Target, a CBS domain-containing protein from Vibrio: MVMYNTSLAMGNRLPAAHSIQTEMDNNFICVGASLSVEAVIAILRSSSLTDKRLNLIFISGDAGEYLGFVYLSKVVVSQMNIIMKDIMHKSDIAISALMDKVQARKLLLDSHLPMIPIIDTRNRVIGAYSI

Starting minibinder: SLFEELEKLLKELRVKGKASWDDVKEAAKEYLKELKEKGLSSEEIKERFQEFVDAMVRIFLRLEKERKKQ

The target site combines helical residues, including I41, L44, R45, L72, S73, V76 and V77, with strand residue Y71 and loops spanning S47–N55 and S78–M80. The binder meets it with helix 2 (W21, K25) and helix 3 (K46 onward). All structures and outcomes are computed, and none has been checked by experiment.

## Candidate 1

E64→R replaces a helix 3 glutamate that forms a salt bridge with target R45. The predicted effect on binding is strongly detrimental. No reliable pose emerges, probably because like charges now face each other.

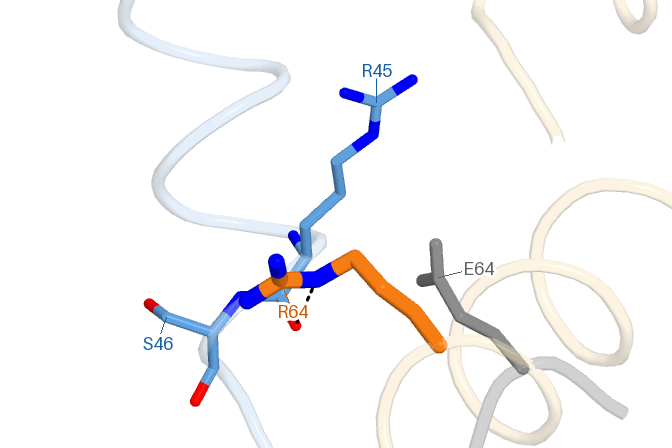
E64→R near target R45 and S46, with the old side chain gray, the new one orange and target residues blue. Dashes in these pictures mark polar contacts in a single prediction; the text counts only contacts that most of the models share.

## Candidate 2

K25→R and F49→W come together. K25 hydrogen-bonds to the backbone of target S78, and F49 rests on target S73 and V77. Under these mutations, the modelled interface becomes stronger. R25 lies against target V76, while W49 keeps the phenylalanine's partners. Larger side chains may cover this patch better, though neither can be credited alone. Both enter the running best.

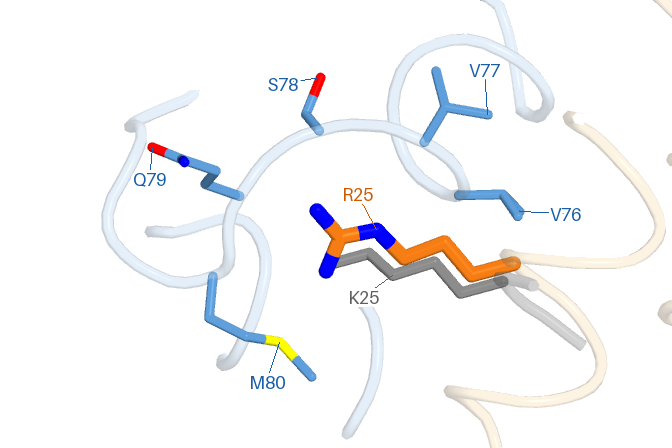
K25→R beside target V76–M80.

## Candidate 3

R25→V changes the residue against target V76, and K68→Q one that grazes target R45. Per the model, binding drops far below the running best. The complex is too uncertain to interpret; valine's short reach and weaker helix preference are possible causes.

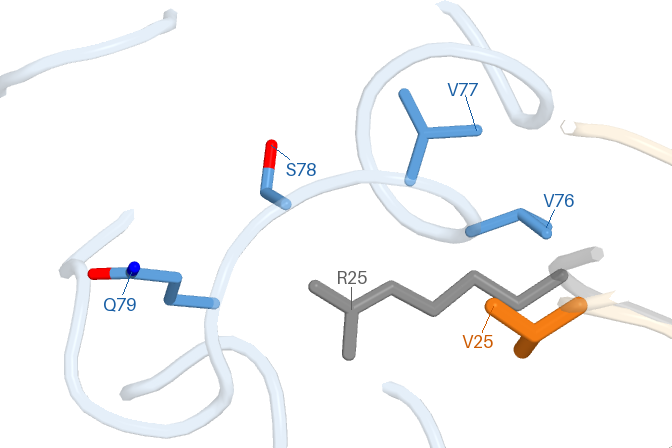
R25→V beside target V76–Q79.

## Candidate 4

V53→I adds a carbon to a helix 3 side chain seated on target S73 and V76. Predicted affinity weakens sharply. No dependable pose remains, suggesting little spare room here.

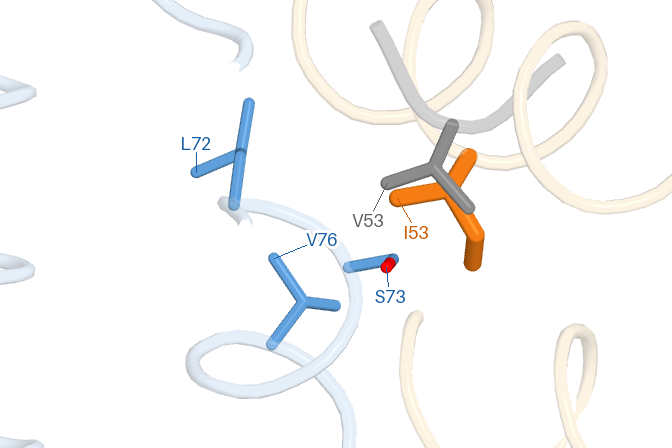
V53→I with target L72, S73 and V76.

## Candidate 5

V57→F and R58→Y introduce neighboring aromatics. V57 touches target L72, while R58 contacts target L54 and hydrogen-bonds to the backbone of target K52. With both installed, the binder is predicted to be inferior. F57 reaches target L44, L72 and V76; Y58 meets target T50, R53 and L72 and bonds to the L54 backbone instead. These broader contacts do not explain the decline.

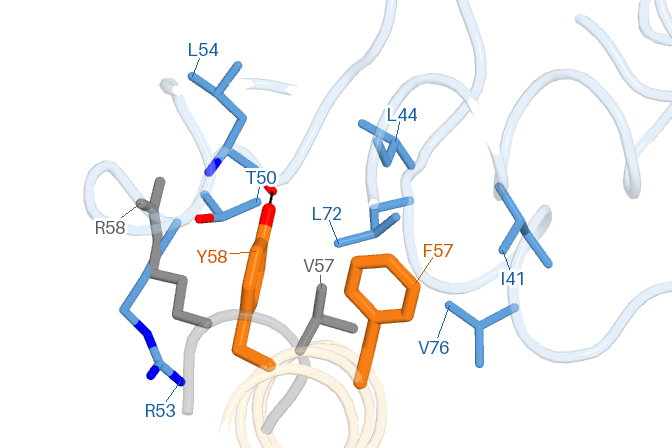
V57→F and R58→Y among target I41, L44, T50, R53, L54, L72 and V76.

## Candidate 6

W49→N replaces the ring on target S73 and V77, and E64→Q neutralizes the partner of target R45. The pair is expected to make the binder bind far worse. The model finds no convincing arrangement, plausibly through loss of nonpolar cover, charge pairing or both.

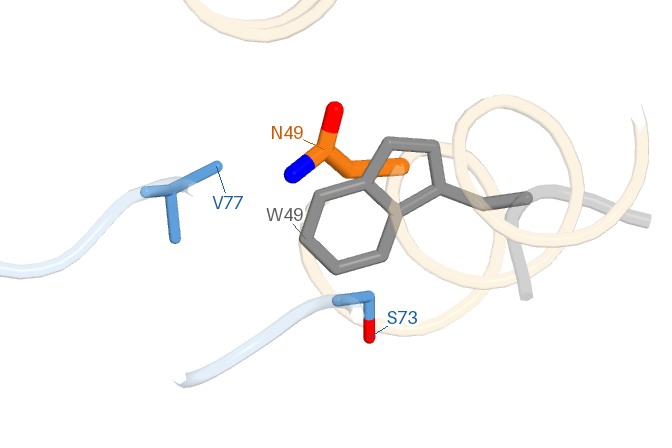
W49→N with target S73 and V77.

## Candidate 7

R25→V, beside target V76, is combined with L61→S, at a leucine lying against target L44 and R45. The computed effect on binding is severely detrimental. The binder has no trustworthy placement. Serine gives up hydrophobic surface, but the valine could also be responsible.

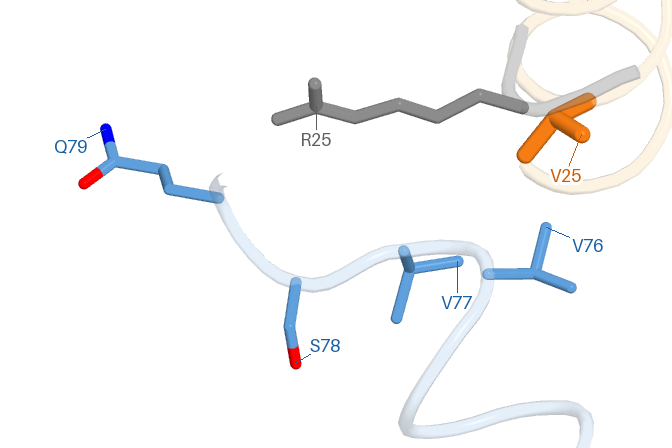
R25→V overlaid on the earlier design's pose, near target V76–Q79.

## Candidate 8

R25→V is paired with L61→R, again altering the contacts with target V76, L44 and R45. Under these mutations, the predicted interface becomes much weaker. The pose is again unresolved. R61 might repel target R45, although every candidate with V25 fares similarly, so the effect of position 61 cannot be separated.

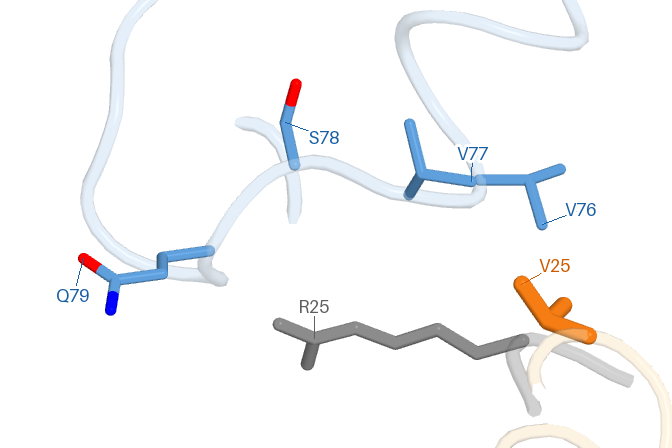
R25→V superimposed on the earlier design's pose, alongside target V76–Q79.

## Candidate 9

D54→V replaces a helix 3 aspartate that sits against target N55. Per the model, binding moves upward relative to the running best. V54 retains N55 and adds target L54, while binder V53 gains target L72. A nonpolar side chain probably suits these leucines and avoids the cost of burying a charge. The mutation is carried forward.

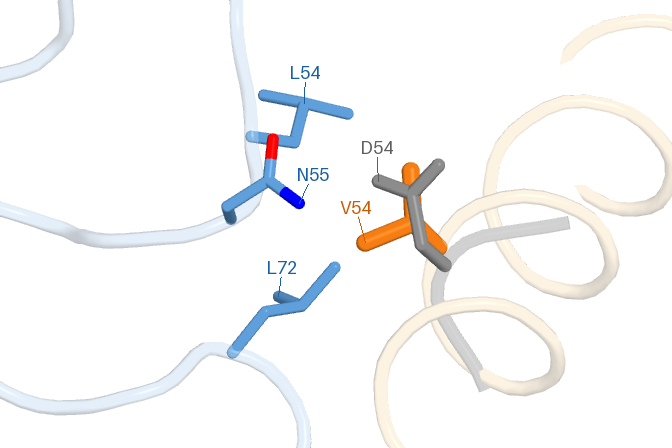
D54→V with target L54, N55 and L72.

## Candidate 10

Q50→N shortens the amide side chain resting on target Y71. Predicted affinity stays about as it is. N50 keeps Y71 and hydrogen-bonds to target S73, a bond that may merely replace one with water. The running best retains Q50.

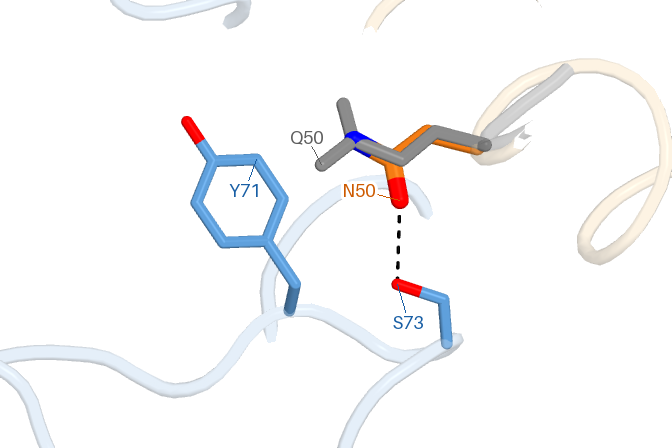
Q50→N with target Y71 and S73.

## Candidate 11

V53→M lengthens the residue nestled among target L72, S73 and V76. With methionine installed, the modelled binder is far inferior. M53 loses L72 and binder K29 loses target V77, although binder W21 and R25 pick up target M80 and V76, respectively. As with isoleucine, extra bulk seems to disturb a close fit.

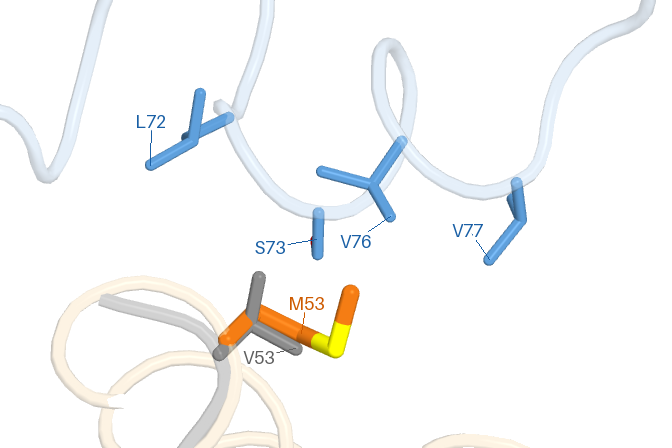
V53→M with target L72, S73, V76 and V77.

## Candidate 12

K65→R changes a helix 3 lysine that hydrogen-bonds to the backbone of target S47. The mutation is expected to make little difference to binding. R65 forms the same bond, so either long, basic donor appears adequate. K65 stays.

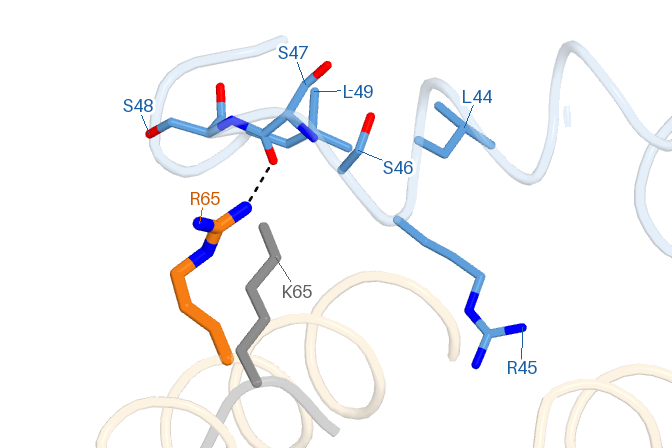
K65→R beside target L44–L49.

## Candidate 13

K29→L, on helix 2 against target V77, accompanies Q50→N, against target Y71. The predicted effect on binding is roughly neutral. L29 keeps V77, and N50 again holds Y71 while bonding to target S73. Since Q50→N alone changes little, leucine probably just substitutes for lysine's hydrocarbon stem. Neither is kept.

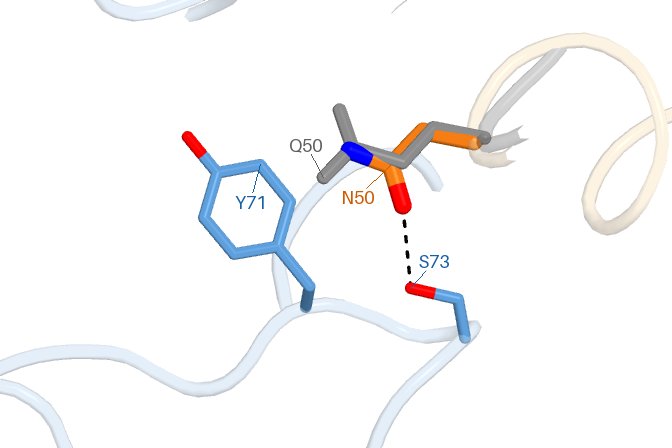
Q50→N beside target Y71 and S73.

## Candidate 14

K46→Q removes a helix 3 charge that has no persistent target contact in the running best. Under this mutation, the computed interface is neither appreciably stronger nor weaker. Q46 also stays clear of the target, which likely explains the indifference. K46 is retained.

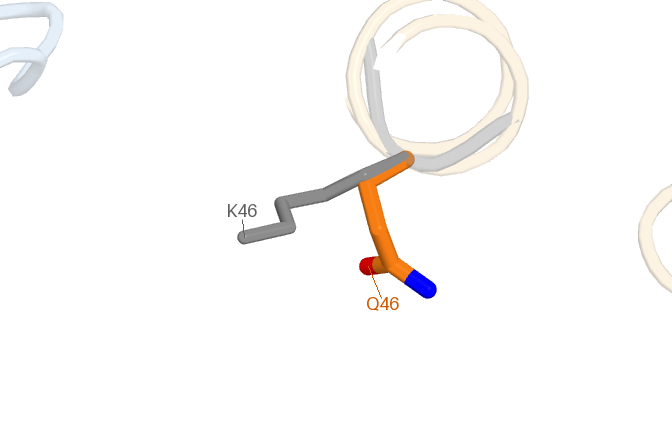
K46→Q, with no target residue close enough to be drawn.

## Candidate 15

W21→I replaces the helix 2 ring covering target I41 and V76. Per the model, binding falls steeply. I21 only brushes target I41 and M80. On helix 3, V54 loses target L54, and R58 loses its bonds to the target L49 and K52 backbone. Tryptophan's breadth may therefore help seat the whole binder.

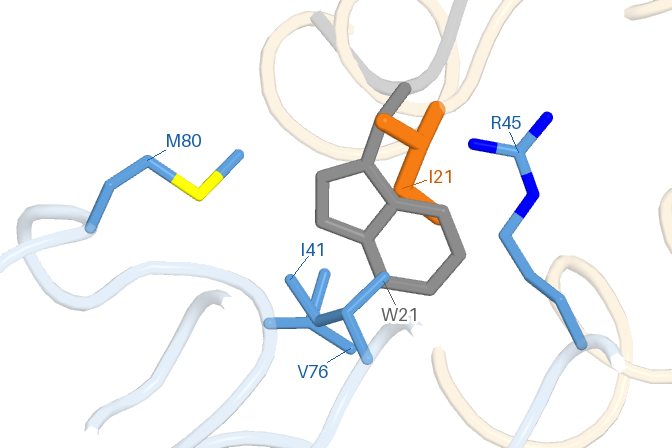
W21→I with target I41, R45, V76 and M80.

## Candidate 16

V53→A trims the contact with target L72, S73 and V76. R58→Q replaces the arginine that touches target L54 and bonds to the target L49 and K52 backbone. Predicted affinity weakens greatly. A53 retains only S73, and Q58 merely skims target T50, K52 and L54. Lost packing, lost hydrogen bonds or both could account for this.

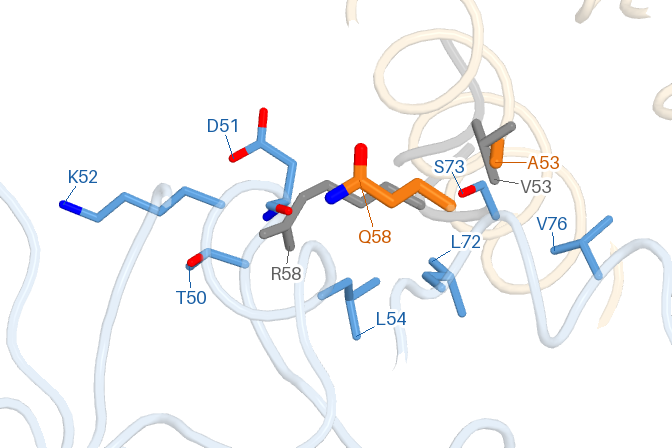
V53→A and R58→Q among target T50, D51, K52, L54, L72, S73 and V76.

## Final design

The overall best is candidate 9, carrying K25→R, F49→W and D54→V. Its modelled interface is confident and improves on the start.

Final sequence: SLFEELEKLLKELRVKGKASWDDVREAAKEYLKELKEKGLSSEEIKERWQEFVVAMVRIFLRLEKERKKQ

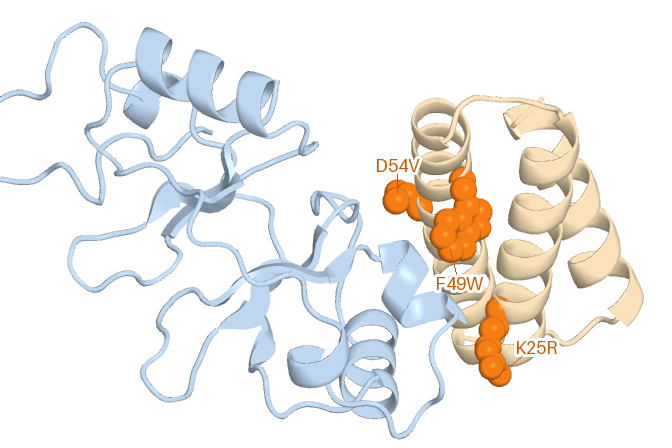
The final complex, with the target pale blue, the binder pale orange and side chains that differ from the start as orange spheres.

The predictions favor close nonpolar packing bordered by polar contacts. Binder position 21 wants a broad aromatic over target I41 and V76. Position 53 wants valine against target L72, S73 and V76, and position 54 prefers valine to aspartate beside target L54 and N55. An acidic residue at 64 complements target R45.

Evidence from paired mutations also favors R25 and W49 around target V77, V57 on target L72, L61 on target L44, R45 and L49, and R58 bonding to the target's loop backbone. Positions 29, 46, 50 and 65 tolerate the substitutions tried. The predictions argue against shrinking W21, enlarging V53, reversing the charge at 64 and placing aromatics at both 57 and 58, and, less directly, against valine at 25.